Designing a minibinder against BEN domain-containing protein 5

The surface that the binder covered on BEN domain-containing protein 5 had two parts. One was a patch of short strands and loops, with exposed backbone, arginines, a histidine and a tryptophan. The other was a helix bearing acidic side chains, which ran into a small nonpolar patch at its end.

Target sequence: MPTEETGSTPKGDSSEPILLQFHTGRRRQVHLGSGIWVDEEKWHQLQVTQGDSKYTKNLAVMIWGTDVLKNRSVTGVATKKKKDAIPKPPLSPHKLSIVRECLYDRIAQETVDETEIAQRLSKVNKYICEKIMDINKSCKNEERREAKYNLQ

Starting binder, a helical design of 71 residues: SNEEMIRILQEMIQIVEQMMQKVQQMMDYLQEQGLDSDEDKQIEEILVQIMRKLKRIKHKFKRMIHQLKNQ

Structure prediction before any mutation:
Amino acid sequence: MPTEETGSTPKGDSSEPILLQFHTGRRRQVHLGSGIWVDEEKWHQLQVTQGDSKYTKNLAVMIWGTDVLKNRSVTGVATKKKKDAIPKPPLSPHKLSIVRECLYDRIAQETVDETEIAQRLSKVNKYICEKIMDINKSCKNEERREAKYNLQ
Amino acid sequence: SNEEMIRILQEMIQIVEQMMQKVQQMMDYLQEQGLDSDEDKQIEEILVQIMRKLKRIKHKFKRMIHQLKNQ
Repeated sequence: MPTEETGSTPKGDSSEPILLQFHTGRRRQVHLGSGIWVDEEKWHQLQVTQGDSKYTKNLAVMIWGTDVLKNRSVTGVATKKKKDAIPKPPLSPHKLSIVRECLYDRIAQETVDETEIAQRLSKVNKYICEKIMDINKSCKNEERREAKYNLQ
Repeated sequence: SNEEMIRILQEMIQIVEQMMQKVQQMMDYLQEQGLDSDEDKQIEEILVQIMRKLKRIKHKFKRMIHQLKNQ
């Protein structure tokens, strides 16, 4: 495994190596609750993300992954506009609750206005649905591109 | 007075923040040890839930301060 070289120099005159920090080899993770773990570096990057929509969409990808998301719907209810649509299984209500909790904590750091908090939280399902649609659109475009290449 | 209550709530927020720091240190320690046993995993889950509760308490105090300032 490649070791990441830190450009850091030891502080002071001590020459004791910092070997203990490299002995575990463990990936650093953040526990979001109820057994849901995410990568610490990605979690820190998420915290500086601007906007509820981008935050929620990125968090959903971290929790489920694009492969799972593309095959699911948020609620599992088929719409009237797709009479012959096969219903997709819903996302876990438990994991959706974790998304709502994370977004709540973030919004609550910004405001004490309960009306604002409720309005921003009410859009979570919409954002995740938009992300699922974006994933499926990208997959369909890649299939078309690959089919075109294979015909050449 | 509202001013006295606001001061007390601000002090309570400081205490909650100190508790949150201690809880985070405990979670970091358990993760560094590897969460090897079911008991360690249960303790870590409890600490996560305590952190959630502390964040909610802090938010309640902030709302109370806001309400007192608007009376």

The binder's first helix, the following loop and the early part of its second helix faced target residues Gln29 to Trp37. The rest of the second helix ran along the target from Glu101 to Glu114. All structures here were computed, and every statement about binding is a prediction drawn from a modeled interface, not a measurement. Each trial was compared with the baseline, meaning the best design up to that point, and changes are always to the binder.

Trial 1. E32D, in the first helix, was predicted to improve binding. Binder Glu32 had only grazed target Arg26. Asp32 made a backbone hydrogen bond with that residue and a salt bridge with target Arg28. Aspartate carries the same charge on a chain one carbon shorter, so the gain probably came from better placement of the carboxylate. E32D entered the baseline.

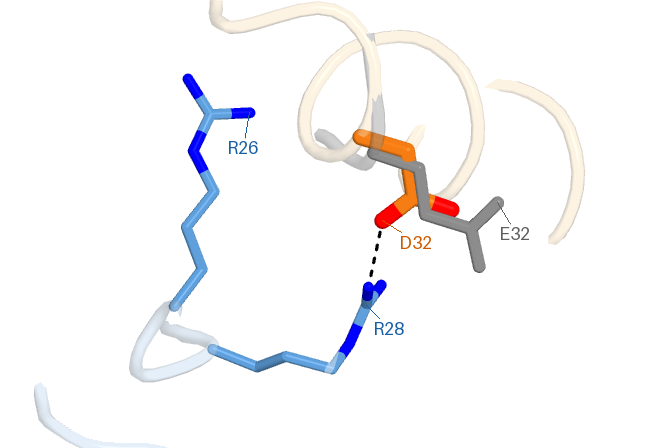
E32D beside target Arg26 and Arg28, with the old side chain in gray, the new one in orange and target residues in blue. Here and below, any dashes link polar atoms that lie close in one sampled model; some don't hold up in repeat predictions, and the text doesn't count them.

Trial 2. R63K, late in the second helix, left predicted affinity about the same. Like the arginine, Lys63 rested against target Val112 and Glu114 and formed a salt bridge with the latter. Either long, positive side chain seemed able to do this job, and the baseline kept Arg63.

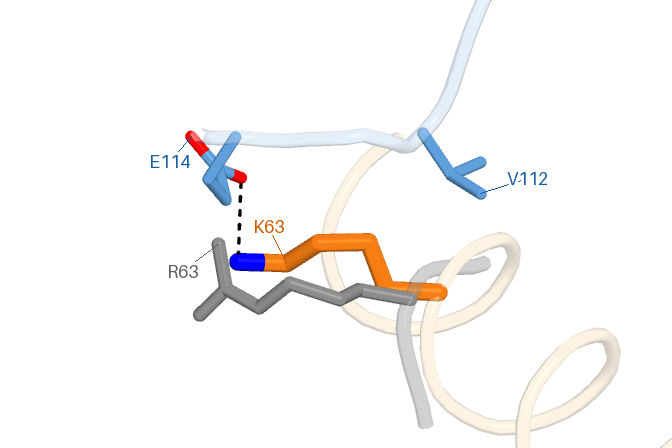
R63K with target Val112 and Glu114.

Trial 3. With V48I, in the second helix, predicted affinity fell sharply. Binder Val48 had sat against target His31, and isoleucine reached target Gly33 as well. The binder shifted, however, and while its Glu45 gained contact with Gly33, its Gln31 lost both packing and a hydrogen bond to target Gln29. There was apparently too little room for even one more carbon, and valine stayed.

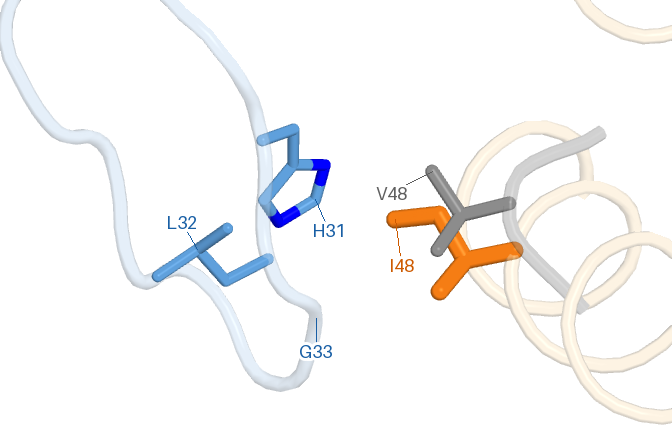
V48I with target His31, Leu32 and Gly33.

Trial 4. Q31E, in the first helix, was expected to hurt binding. Binder Gln31 had lain against target Arg28 and Gln29 and hydrogen-bonded to the Gln29 backbone. Glu31 gave these up and touched target Trp37 instead. An amide can donate a hydrogen bond where a carboxylate cannot, so glutamine may have been the better match for this stretch of backbone. The change was dropped.

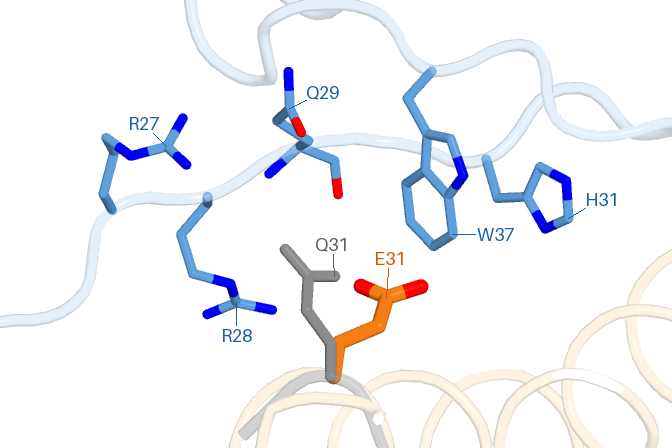
Q31E among target Arg28, Gln29, His31 and Trp37.

Trial 5. E44Q and K55Y, both in the second helix, were together predicted to impair binding severely. In the baseline, binder Glu44 leaned on target His31 and Trp37, and binder Lys55 formed a salt bridge with target Asp105. The variant could not be placed reliably on the target, so its contacts were unknown. Tyrosine lacks the charge for that bridge, a plausible cause, but the changes were not separated. Neither was kept.

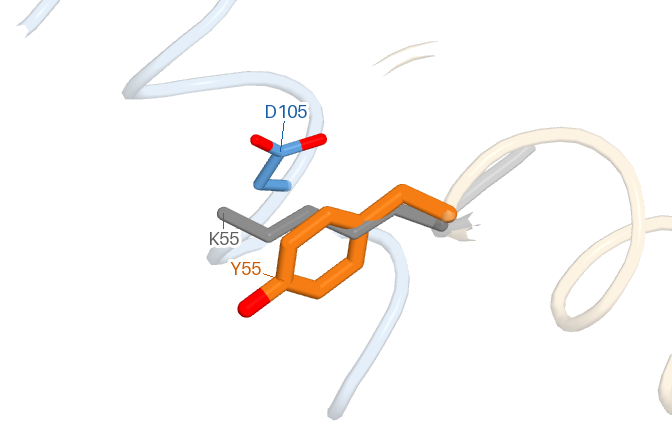
K55Y near target Asp105, with the variant laid onto the earlier design's pose.

Trial 6. Predicted affinity rose with E44A and K62R, toward opposite ends of the second helix. Ala44 kept the glutamate's contact with target Trp37 and exchanged packing against target His31 for a backbone hydrogen bond, while binder Glu45 gained contact with target Gly33. Lys62 had scarcely reached target Val112, whereas Arg62 lay against it and hydrogen-bonded to the backbone of target Ala108 and Gln109. Arginine's branched tip is well suited to the free carbonyls at a helix end, though either change could have supplied the gain. Both were carried forward.

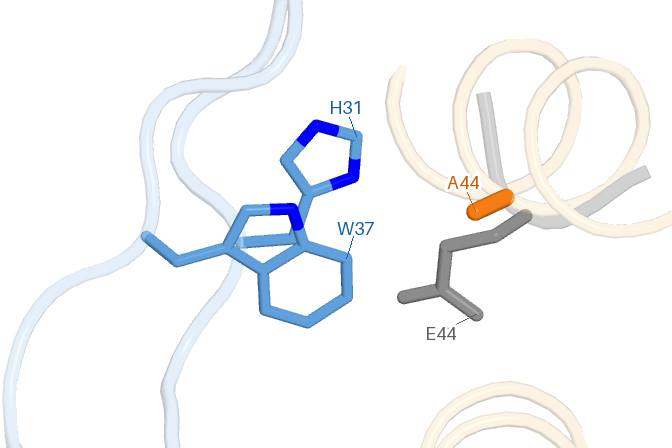
E44A with target His31 and Trp37.

Trial 7. Q31E combined with E45D, in the second helix, was predicted to impair binding. This time Glu31 retained glutamine's contacts with target Arg28 and Gln29, including the hydrogen bond. Asp45 still bonded to the backbone of target Ser34, but leaned on target His31 in place of Gly33. These small differences did not clearly explain the result. Since Q31E had been unfavorable alone, the loss could not be pinned on E45D, and the baseline stood.

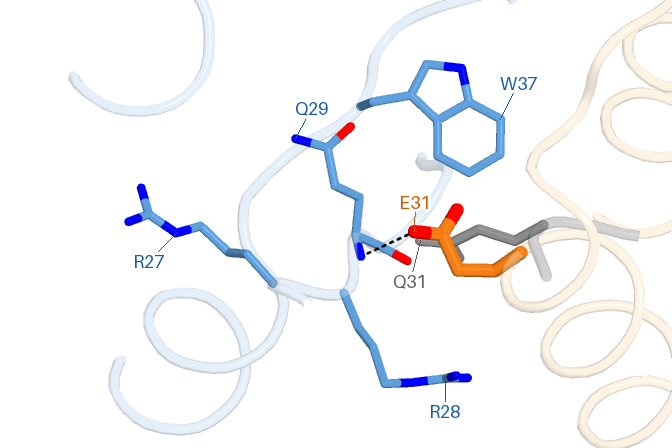
Q31E with target Arg27, Arg28, Gln29 and Trp37.

Trial 8. F61Y with R63K, both in the second helix, made little difference to predicted binding. Neither phenylalanine nor tyrosine at binder position 61 made a lasting contact with the target, so the added hydroxyl presumably had no partner there. Lys63 again reproduced arginine's contacts with target Val112 and Glu114. The pair was not adopted.

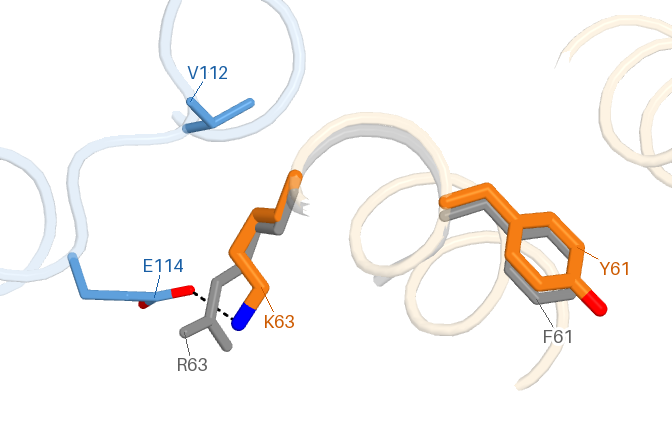
R63K and F61Y, shown with target Val112 and Glu114.

Trial 9. E45R was expected to hurt binding badly. Binder Glu45 had fitted against target Gly33 and hydrogen-bonded to the Ser34 backbone, but with arginine no dependable arrangement of the complex emerged. A carboxylate can accept a hydrogen bond from a backbone NH group, and a longer, positive donor was probably a poor substitute at this loop. Glu45 remained.

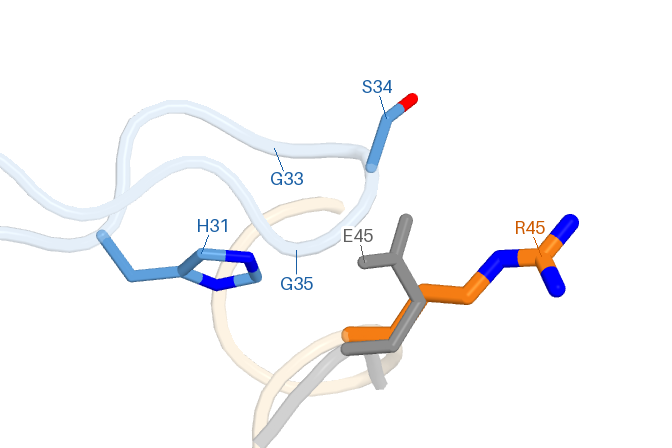
E45R with target His31, Gly33, Ser34 and Gly35.

Trial 10. D32I in the first helix and R56W in the second brought a steep fall in predicted affinity. Ile32 touched target Phe22 but lost the aspartate's salt bridge to target Arg28. Binder Arg56 had paired with target Glu101 and lain against Tyr104, whereas Trp56 only brushed the tyrosine. Binder Arg52 picked up a bridge to Glu101, evidently without making up the loss. Removing charged partners from both parts of the site was the likely cost, and both changes were discarded.

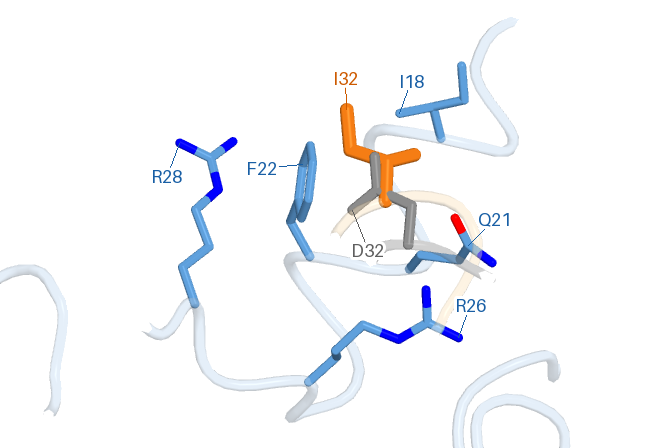
D32I among target Ile18, Gln21, Phe22, Arg26 and Arg28.

Trial 11. M27Q, in the first helix, together with R63K was expected to help binding. Binder position 27 had no persistent target contact before or after, and Lys63 held the same contacts as arginine with target Val112 and Glu114. Elsewhere, binder Ala44 lost its backbone hydrogen bond to target His31. The contacts did not explain the gain. The earlier neutrality of R63K hinted at a role for M27Q, but that change was never tested alone. Both joined the baseline.

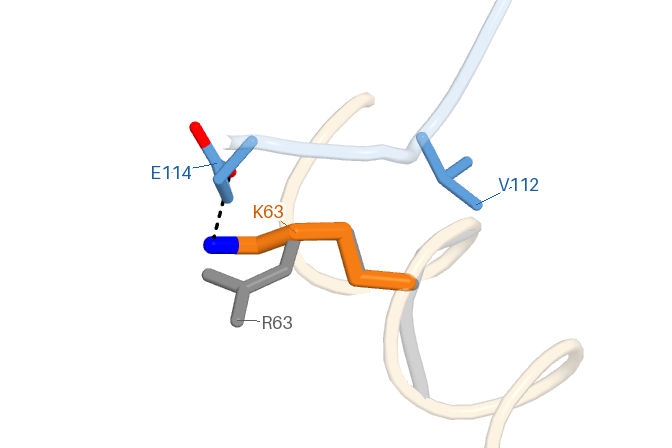
R63K beside target Val112 and Glu114.

Trial 12. R52L and K55R, in the middle of the second helix, were predicted to impair binding greatly. Binder Arg52 had hydrogen-bonded to the backbone of target Leu32 while touching target Glu101, thereby linking the two parts of the site. Binder Lys55 had paired with target Asp105. The variant's position on the target was too uncertain to read contacts from. Leucine's side chain cannot hydrogen-bond, whereas K55R preserves charge, so R52L was the likelier but unproven cause. The baseline was unchanged.

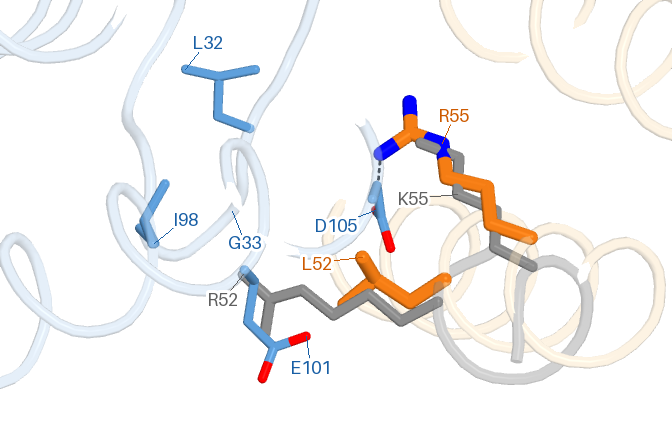
R52L and K55R with target Leu32, Gly33, Ile98, Glu101 and Asp105.

Trial 13. Predicted affinity fell with R56I and K63W. Ile56 lost the arginine's hold on target Glu101 and Tyr104, although binder Arg52 again formed a bridge to Glu101. Trp63 still touched target Val112 but no longer engaged Glu114. Each change took a positive charge away from an acidic partner, which nonpolar bulk apparently could not offset. Neither was retained.

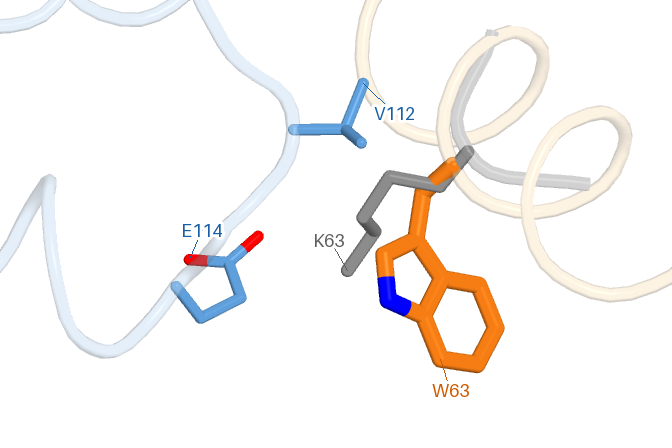
K63W with target Val112 and Glu114.

Trial 14. E45K lowered predicted affinity by a wide margin. Lys45 lost the glutamate's contacts with target Gly33 and Ser34 and merely skimmed target His31. Binder Arg52 also lost its hydrogen bond to target Leu32. New contacts farther along, from binder His59 to target Ala108 and binder Arg62 to target Gln109, did not compensate. Taken with E45R, this suggested that the loop tolerated long, positive side chains poorly at this position, and Glu45 stayed.

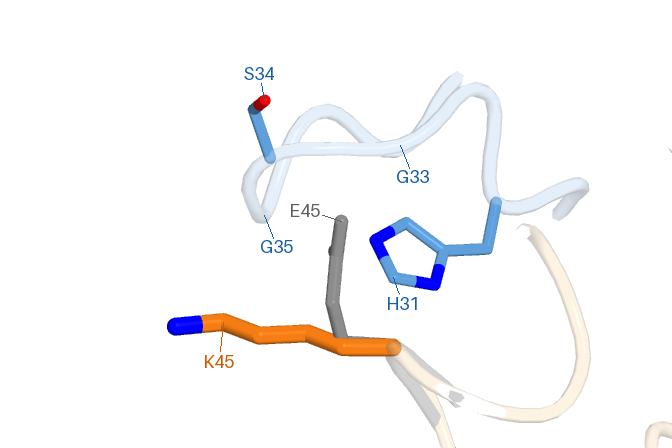
E45K with target His31, Gly33, Ser34 and Gly35.

Trial 15. L35W, in the binder's loop, and the reversal K63R were expected to hurt binding. Trp35 lay against target Trp37 as leucine had, and Arg63 matched lysine's contacts with target Val112 and Glu114. Binder Ala44 and Glu45 even gained contacts with target His31, so the contacts offered no clear explanation. As arginine and lysine had been interchangeable in trial 2, the bulk of tryptophan was a reasonable suspect. The pair was set aside.

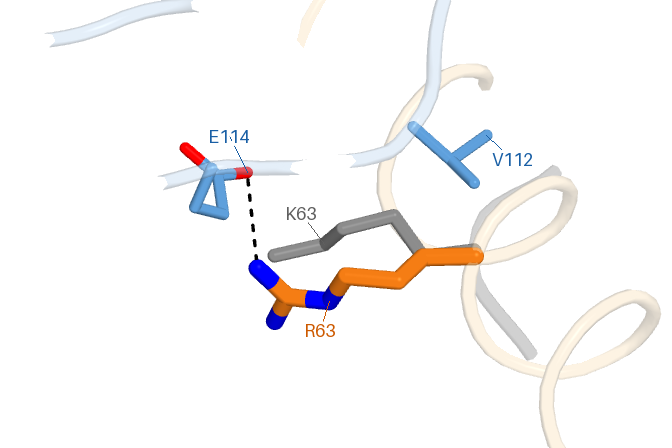
K63R with target Val112 and Glu114.

Trial 16. Q31L with A44M was predicted to impair binding heavily. Leu31 lost glutamine's hydrogen bond and close packing at target Arg28 and Gln29, keeping only a faint touch on target Gln29 and Trp37. Met44 settled against target His31 and Trp37, which alanine had hardly reached in this baseline. Binder Glu45 also gained contact with His31, and binder Arg52 a bridge to target Glu101. The loss at position 31 may have outweighed these additions, or methionine may itself have fitted poorly. Neither change was kept.

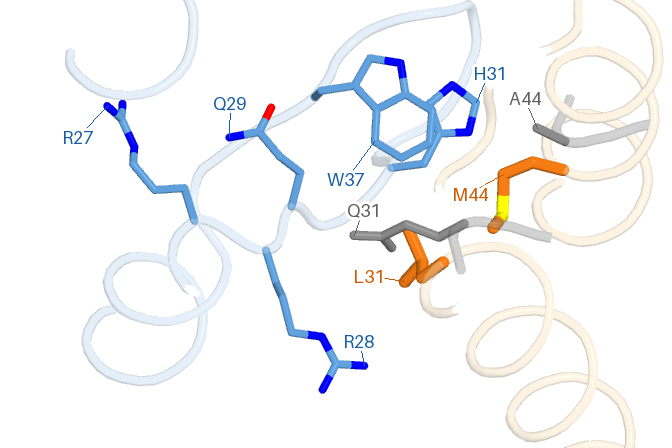
Q31L and A44M among target Arg28, Gln29, His31 and Trp37.

Trial 17. With Q31S and R56A, predicted affinity fell. Ser31 preserved the hydrogen bond to the backbone of target Gln29 but lost glutamine's packing, and Ala56 no longer reached target Glu101 or Tyr104. Binder Arg52 gained a bridge to Glu101, while binder Asp28 lost one to target Arg28. Both replacements were probably too short to fill the old roles, though their shares of the loss were unknown. The baseline stood.

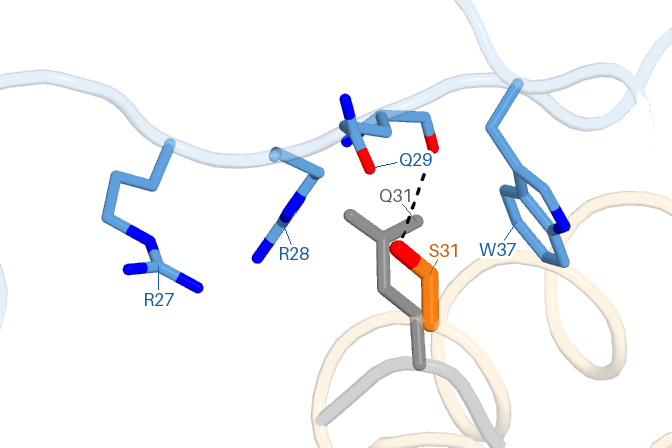
Q31S with target Arg27, Arg28, Gln29 and Trp37.

The best design overall came from trial 11 and carried M27Q, E32D, E44A, K62R and R63K. It was predicted to bind far better than the starting design, and its interface was modeled with confidence.

Final binder sequence: SNEEMIRILQEMIQIVEQMMQKVQQMQDYLQDQGLDSDEDKQIAEILVQIMRKLKRIKHKFRKMIHQLKNQ

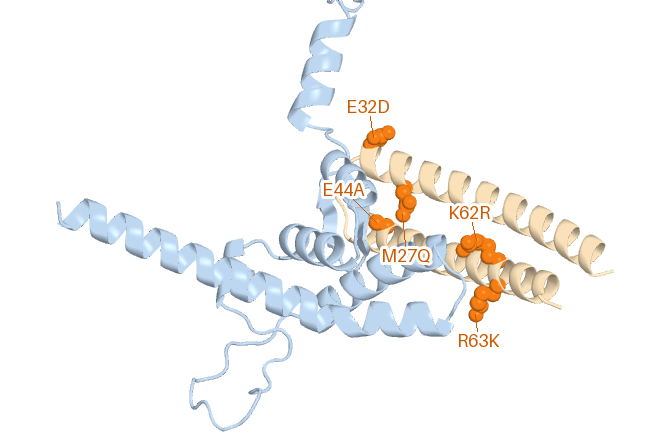
The whole final complex, with the target in pale blue, the binder in pale orange and the side chains that differ from the start as orange spheres.

At the target's strands and loops, the predictions favored acidic and polar side chains of well-matched length. Binder Asp28 and Asp32 paired with target Arg28, and aspartate was preferred to glutamate at position 32. Binder Gln31 and Glu45 hydrogen-bonded to the target backbone at Gln29 and Ser34. Modest nonpolar residues completed this side, with binder Leu35 on target Trp37 and binder Val48 on target His31 and Gly33.

Along the target's acidic helix and its end, the predictions favored long, positive side chains. Binder Arg52 spanned target Leu32 and Glu101, while binder Lys55 and Arg56 paired with target Asp105 and Glu101. Either lysine or arginine at binder position 63 served target Glu114. Binder Arg62, which arrived together with Ala44, bonded to the backbone at the helix end and joined binder His59 and His66 around target Val112.

The clearest things to avoid, because they were tested singly, were a positive residue at binder position 45, the extra bulk of isoleucine at 48 and glutamate at 31. Paired changes also argued against trading salt bridges or hydrogen bonds for nonpolar bulk. Added contacts alone were no guarantee of higher predicted affinity, and the favored designs kept their polar anchors on both parts of the site.